The starting design is a 63-residue minibinder that lays its first strand alongside a strand of a ROK family protein from Phytohabitans houttuyneae.

Target sequence: MTREVVVAVDVGGTQMKCALVGRGGVLRHRERHPTAGRADLVGAILDVARGLAERARAEGCVPTAAGVVVPGVVDEARGVAVKAANLPLREVPLRDLLTDHLDLPAALGHDVRAGALAEARLGAGRHADNVLLDPDLVVVGGGLSRAGAALLDPLRAALRQRLPFLREPWVVAAALGDEAGCLGAGLLAEGAR

Starting binder: MKRKIYYLNLEFDEKGRLIIKDPPKDLEDPIIKEILRVLYKKYGPNIYDEYGNLIYDKDLEEQ

Structure prediction before any mutation:
């Protein structure tokens, strides 16, 4: 049985959440690393990603791609981390650096957008793909998502009252918690293969 | 037909102000505008991004 995995790294301001992700978004292995000093964060990301790929091989898995997500401004088409307010990332061609460092296909994405992708595919929005419909999806995350219906119900009611030509989106609370970014990085990695 | 996915990462800062981290690019999107109106009404008076930039305020609602 092939145990294909992807390397996923969610770069945060204080730590990097890292994982090996298998089919269906199954987290096979998880690590957390402090975000490196500002002078060598790029090197730390590359080394962590390579270490995960090496671990996968040592455990009999097959790493097939890598995905990294970062905060700030990301040019996903070029694979460049353009800038981040709290991290020393400026015009870094991180996708290509990952590809060269790992000898694997790689993807770079924005942490918030990747988390939204994860929620749509694996989390709160996974039932939004109605074959007969295809409603837009509003995922509410962050600390205020804990308000639940007290927040979501007013949003739903207001959106429902729009003119008939506006299809009502599904409004859901984020379900994946702290792992959304890593799972999103994994989905990006799968797209890169 | 491409569906839209909107993600609203909502927090309060230390002053109790509503923050949207990495807010949607198109703040004129009717869905986004209605969401902002509800958030303002419930948590106002203003809505900011994580850098302190004003996204929504009372004067914009009146226009």
């Amino acid at each position: 049985m092939t145990r294909e995995v992807v390397v996923a790294v969610d770069v945060g301001g204080t730590q990097m959440k890292c994982a090996l992700v298998g089919r269906g978004g199954v987290l096979r292995h998880r690590e957390r690393h402090p975000t490196a000093g500002r002078a060598d964060l790029v090197g730390a990301i590359l080394d962590v990603a390579r270490g995960l790929a090496e671990r996968a091989r040592a455990e009999g898995c097959v790493p097939t791609a890598a995905g990294v997500v970062v905060p700030g401004v990301v040019d996903e088409a070029r694979g460049v981390a353009v800038k981040a307010a709290n991290l020393p990332l400026r015009e870094v061609p991180l996708r290509d650096l990952l590809t060269d460092h790992l000898d694997l296909p790689a993807a770079l994405g924005h942490d918030v957008r990747a988390g939204a992708l994860a929620e749509a595919r694996l989390g709160a929005g996974r039932h939004a793909d109605n074959v007969l419909l295809d409603p837009d999806l509003v995922v509410v995350g962050g600390g205020l998502s804990r308000a639940g219906a007290a927040l979501l119900d007013p949003l739903r009611a207001a959106l429902r009252q729009r003119l008939p030509f506006l299809r009502e989106p599904w409004v859901v609370a984020a379900a994946l918690g702290d792992e959304a970014g890593c799972l999103g990085a994994g989905l990006l990695a799968e797209g890169a293969r | 037909m491409k569906r839209k996915i909107y993600y609203l990462n909502l927090e309060f800062d230390e002053k109790g102000r509503l923050i949207i981290k990495d807010p949607p690019k198109d703040l004129e999107d009717p869905i986004i505008k209605e969401i902002l109106r509800v958030l303002y009404k419930k948590y106002g008076p203003n809505i900011y991004d994580e850098y302190g930039n004003l996204i929504y305020d009372k004067d914009l609602e009146e226009q």

Binder residues 4 to 10 form backbone hydrogen bonds along target residues 136 to 144, while a binder helix rests against the target helix bearing Leu155 and Arg162. Residues numbered above 63 are always the target's. All structures and binding changes are computed predictions, unconfirmed by experiment. Each mutant is made from, and compared with, the best design so far, called the reference.

## Mutant N9H

The grip of the N9H mutant on the target is predicted to tighten. Asn9, in the binder's first strand, only grazes the target, whereas the larger histidine ring settles against Val112 and Gly142, plausibly filling spare room. The mutation is carried forward.

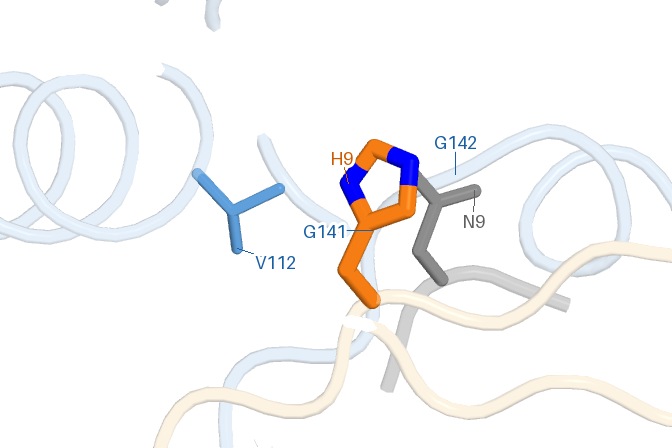
N9H near target Val112, Gly141 and Gly142, with the old side chain gray, the new one orange and target residues blue. The close-ups each come from a single predicted structure, whose polar contacts are dashed; the description keeps to bonds found in a majority of the models.

## Mutant E34L

By the model's reckoning, E34L binds more weakly than the reference. On the binder helix, leucine still meets Ala158, Leu159 and Arg162, but loses glutamate's contact with Leu163 and its salt bridge to Arg162. The missing charge pair is the likely cost, and Glu34 stays.

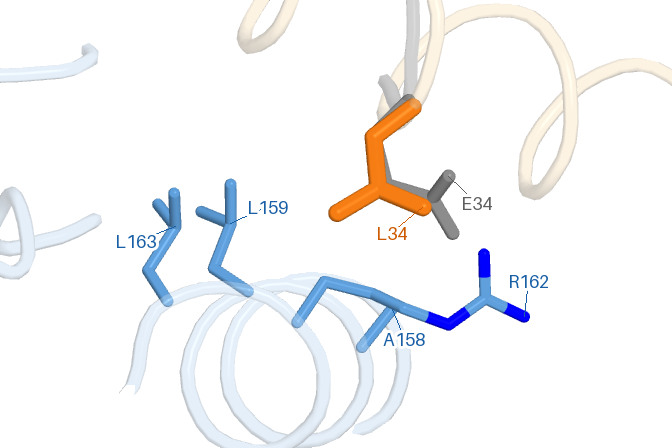
E34L beside target Ala158, Leu159, Arg162 and Leu163.

## Mutant I5F

Versus the reference, I5F is predicted to be the stronger binder. Ile5 touches Ala120 and Leu137; phenylalanine also reaches Val139 and the target loop at Gly125, Ala128, Asp129 and Asn130. Its backbone gains hydrogen bonds to residues 129 to 131, suggesting that the ring anchors the strand against this loop. Phe5 joins His9 in the reference.

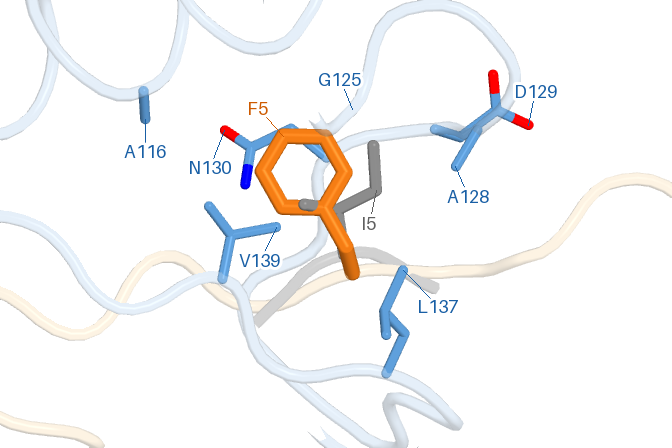
I5F among target Gly125, Ala128, Asn130, Leu137 and Val139.

## Mutant K25A+I31M

With K25A+I31M, predicted binding is on par with the reference. Loop residue 25 goes from no lasting contact to brushing Leu132 and Leu133. In the helix, Met31 keeps isoleucine's neighbors Asp136 and Leu166 and adds Leu137, Val138 and Trp170. The added contact brings no evident benefit, and neither mutation is kept.

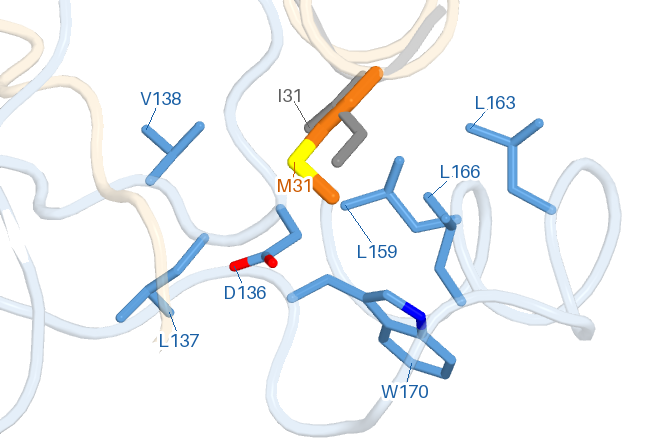
I31M near target Asp136, Val138, Leu166 and Trp170.

## Mutant Y6N

The modelled grip of Y6N loosens sharply. Asparagine preserves the strand's backbone bonds to Leu137 and Val139 but gives up tyrosine's contacts with Leu132 and Pro135. Strand pairing apparently needs the support of a large side chain covering this nonpolar patch, and Tyr6 remains.

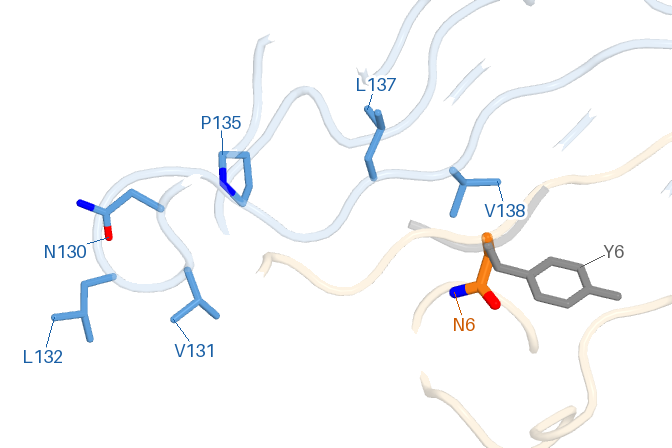
Y6N beside target Leu132, Pro135 and Leu137.

## Mutant R3E+L8F

The model rates R3E+L8F a weaker binder than the reference. Arg3, just before the strand, forms a salt bridge with Asp136 and hydrogen bonds to the target backbone; Glu3 holds no stable contact, perhaps repelled by Asp136. Phe8 keeps leucine's contact with Val138 and its strand pairing. Suspicion falls on R3E, but the mutations are not separated, and both are dropped.

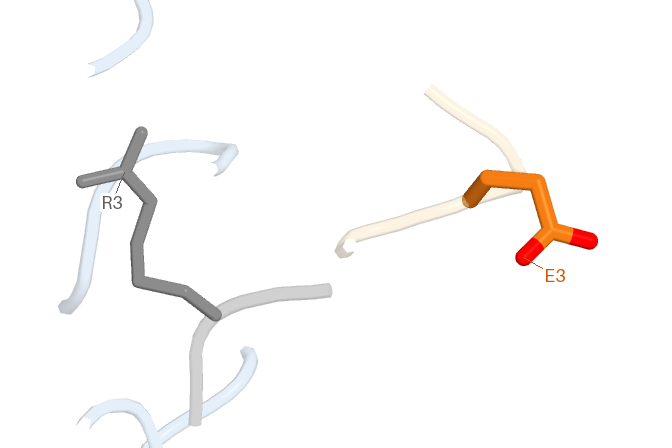
R3E, with the old binder laid onto the new pose and no target residue close enough to draw.

## Mutant Y7K

Against the reference, Y7K is expected to be much the weaker binder. Tyr7 spans the target helix at Val112, Gly115, Ala116 and Glu119 and the target strand at Val139 and Gly141. Lysine retains only Ala116, so a slender, charged chain seems a poor substitute for the broad ring. It is discarded.

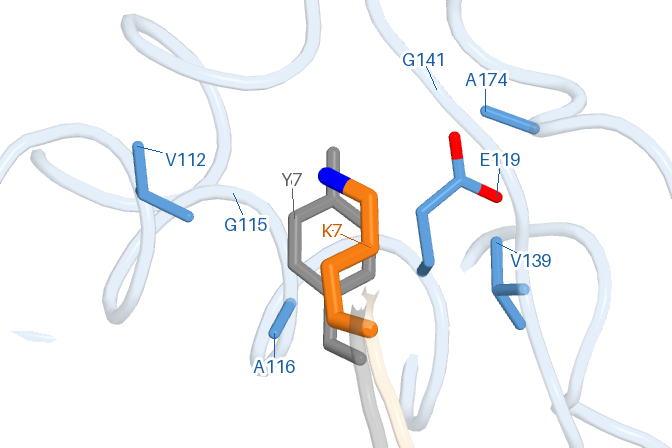
Y7K among target Val112, Ala116, Glu119 and Val139.

## Mutant L10Q

L10Q in the binder gives far poorer predicted binding than the reference. Leu10 lies against Val140 and Leu144 while its backbone bonds to Gly141, Gly143 and Leu144. The mutant cannot be placed reliably, so its contacts are unknown, although a polar amide would plausibly suit this hydrophobic site badly. Leu10 stays.

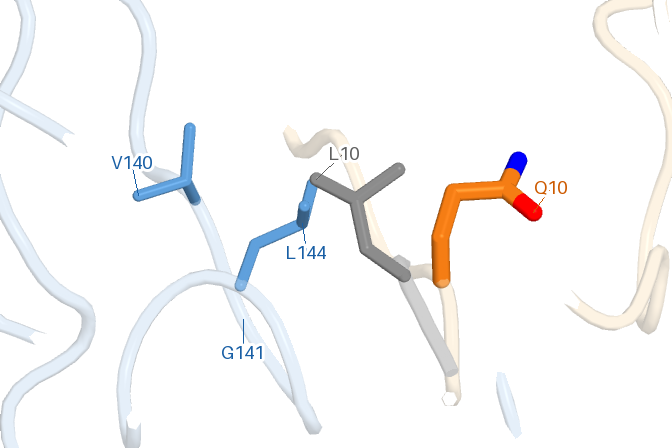
L10Q with target Val140, Gly141 and Leu144.

## Mutant Y7I

The computed grip of Y7I loosens. Isoleucine holds Ala116 and Val139 but loses the rest of tyrosine's footprint, including Val112 and Glu119. The penalty is milder than with lysine, suggesting that nonpolar character helps but the ring's reach also matters. Tyr7 is retained.

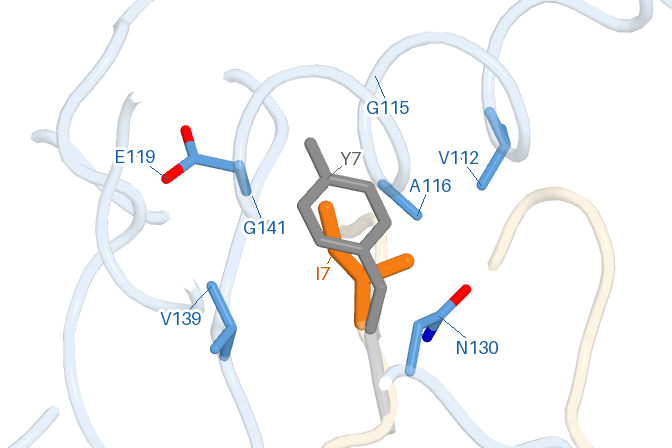
Y7I among target Val112, Ala116, Glu119 and Val139.

## Mutant E50G

By the model's estimate, E50G binds as well as the reference. Glu50, in a binder loop, only skims Pro71, Gly72 and Ala85, so glycine, which makes no lasting contact, probably has little to lose. Binder Lys2 also loses its salt bridge to Asp129 without evident cost. The reference is unchanged.

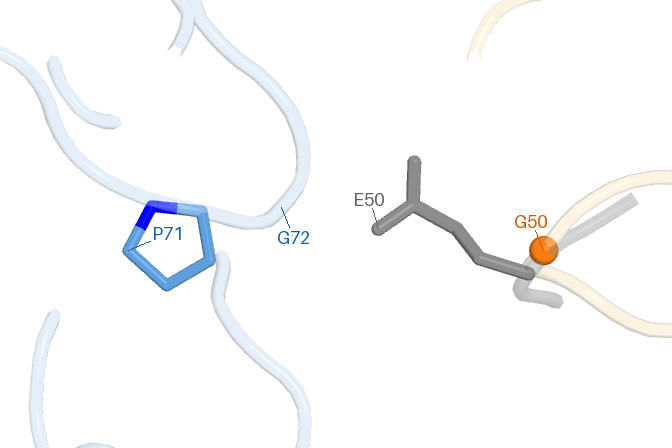
E50G near target Pro71 and Gly72.

## Mutant K4N+D22Q

Versus the reference, K4N+D22Q is predicted to bind equally well. Asn4 keeps the strand pairing with Leu137 but loses lysine's contact with Val131 and salt bridge to Asp134. In the loop, Gln22 exchanges aspartate's salt bridge to Arg113 for a hydrogen bond to His110. The effects may be small or may cancel; neither mutation is adopted.

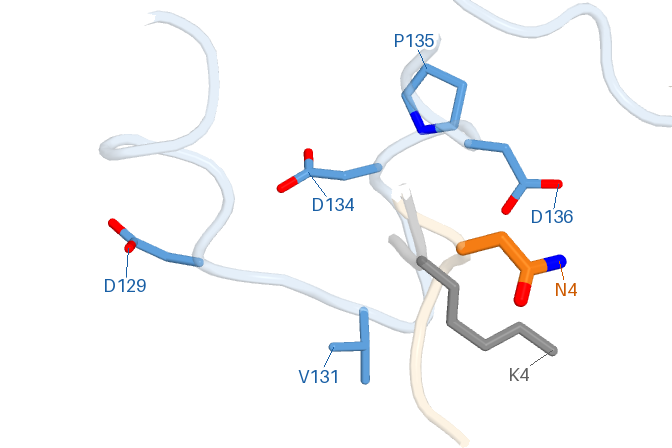
K4N beside target Val131, Asp134 and Asp136.

## Mutant K4R+E11T

K4R+E11T is expected to make a better binder than the reference. Arg4 gives up the Asp134 salt bridge but adds a hydrogen bond to the backbone of Leu133. Farther along the strand, Thr11 brushes Leu144 as well as Gly143, which glutamate already skimmed. Either mutation could be responsible, and both are carried forward.

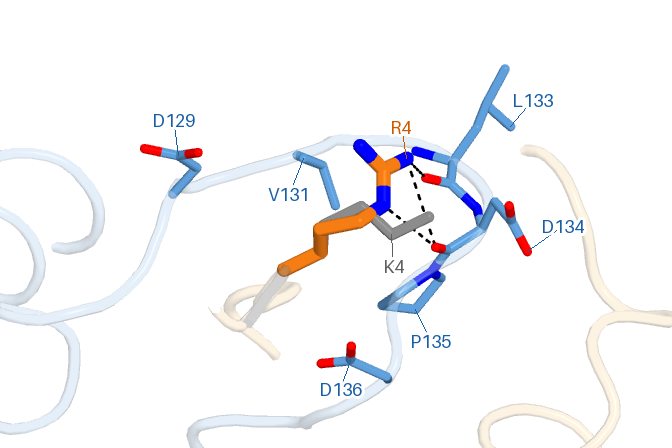
K4R beside target Val131, Leu133, Asp134 and Asp136.

## Mutant F5I

The predicted grip of F5I loosens greatly. Restoring isoleucine shrinks the contacts to Ala120 and Leu137 and removes the backbone bonds to target residues 129 to 131. This reversal supports the idea that the ring secures that loop, and Phe5 stays.

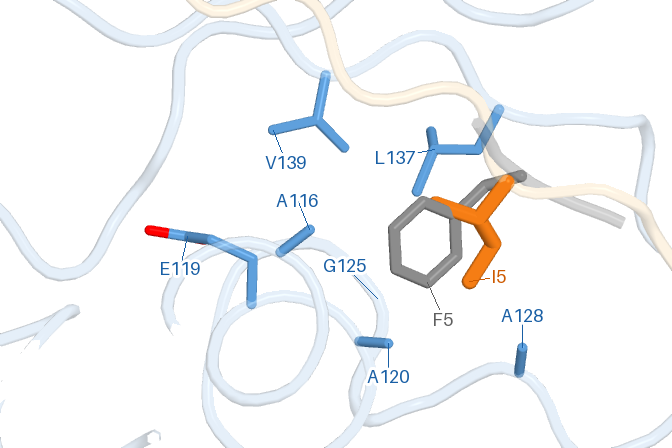
F5I among target Ala120, Gly125, Ala128 and Leu137.

## Mutant R4K+I32V

As modelled, R4K+I32V is a weaker binder than the reference. Lys4 lacks arginine's contact with Val131 and its hydrogen bonds to Leu133 and Asp134, while Val32 in the helix loses a faint contact with Val138. This fits a preference for Arg4, though again a second mutation clouds the comparison. Both are dropped.

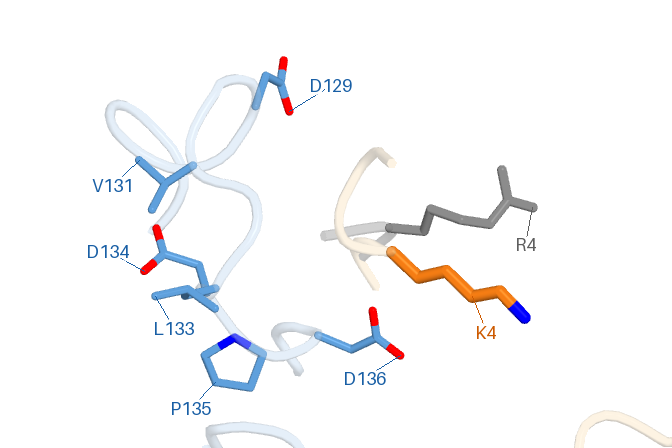
R4K beside target Val131, Leu133, Asp134 and Asp136.

## Mutant D29F+I35L

Compared with the reference, D29F+I35L is computed to be the weaker binder. Phe29 removes a negative charge near Asp134 and lies along target residues 133 to 135. In the helix, Leu35 meets Val138, Leu155 and Val171, just as isoleucine does. These contacts do not explain the decline, and the pair is discarded.

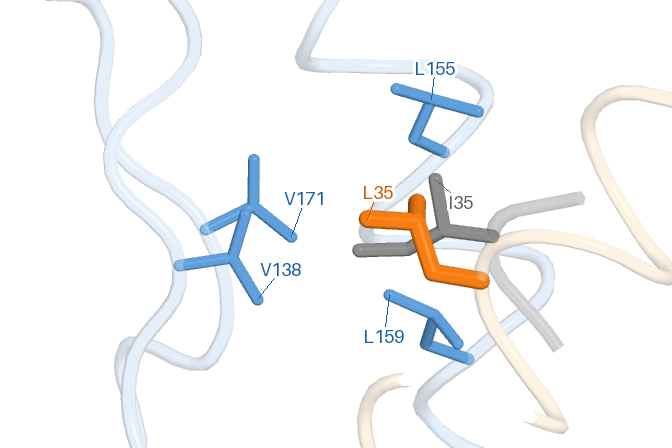
I35L among target Val138, Leu155, Leu159 and Val171.

## Mutant L10R

L10R in the binder is predicted to bind far more poorly than the reference. Arginine keeps backbone bonds to Gly141 and Gly143 but leaves Val140 and Leu144 for Leu151. As with glutamine, a polar side chain seems unable to replace leucine in this hydrophobic site, and Leu10 is kept.

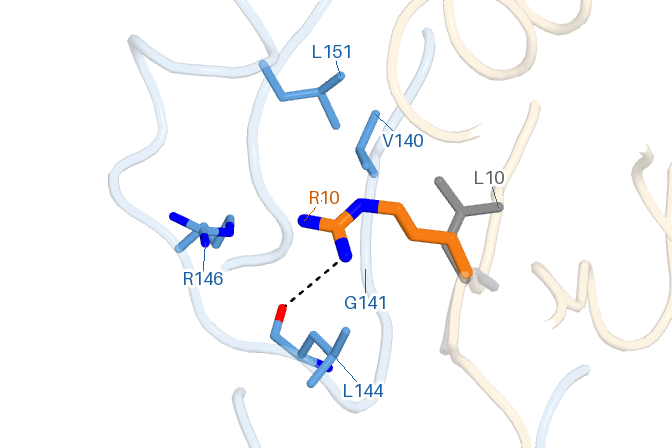
L10R near target Val140, Leu144, Arg146 and Leu151.

## The final design and the target's preferences

The best design overall carries K4R+I5F+N9H+E11T. It is predicted to bind far better than the start, with a confidently modelled interface.

Final binder: MKRRFYYLHLTFDEKGRLIIKDPPKDLEDPIIKEILRVLYKKYGPNIYDEYGNLIYDKDLEEQ

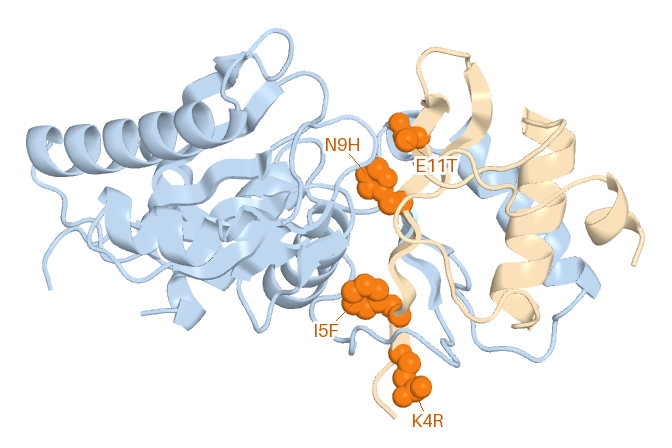
The final complex, with the target pale blue, the binder pale orange and side chains that differ from the start as orange spheres.

The predictions favor a binder strand that pairs with target residues 137 to 144 and covers the surrounding surface with large, mostly nonpolar side chains. Binder positions 5, 6, 7 and 10 carry this interface: phenylalanine against the target loop at 125 to 131, tyrosine over Leu132 and Pro135, tyrosine across the target's helix and strand, and leucine against Val140 and Leu144. Histidine is favored over asparagine at 9, and glutamate at 34 opposite Arg162. Arginine at 3 and 4 also appears useful, though only paired mutations support this.

The changes to avoid are smaller or nonaromatic side chains at 5 to 7, polar or charged ones at 10, and loss of the negative charge at 34. Binder positions 22, 25, 31 and 50 tolerate the substitutions tried, but extra contacts alone do not ensure stronger predicted binding.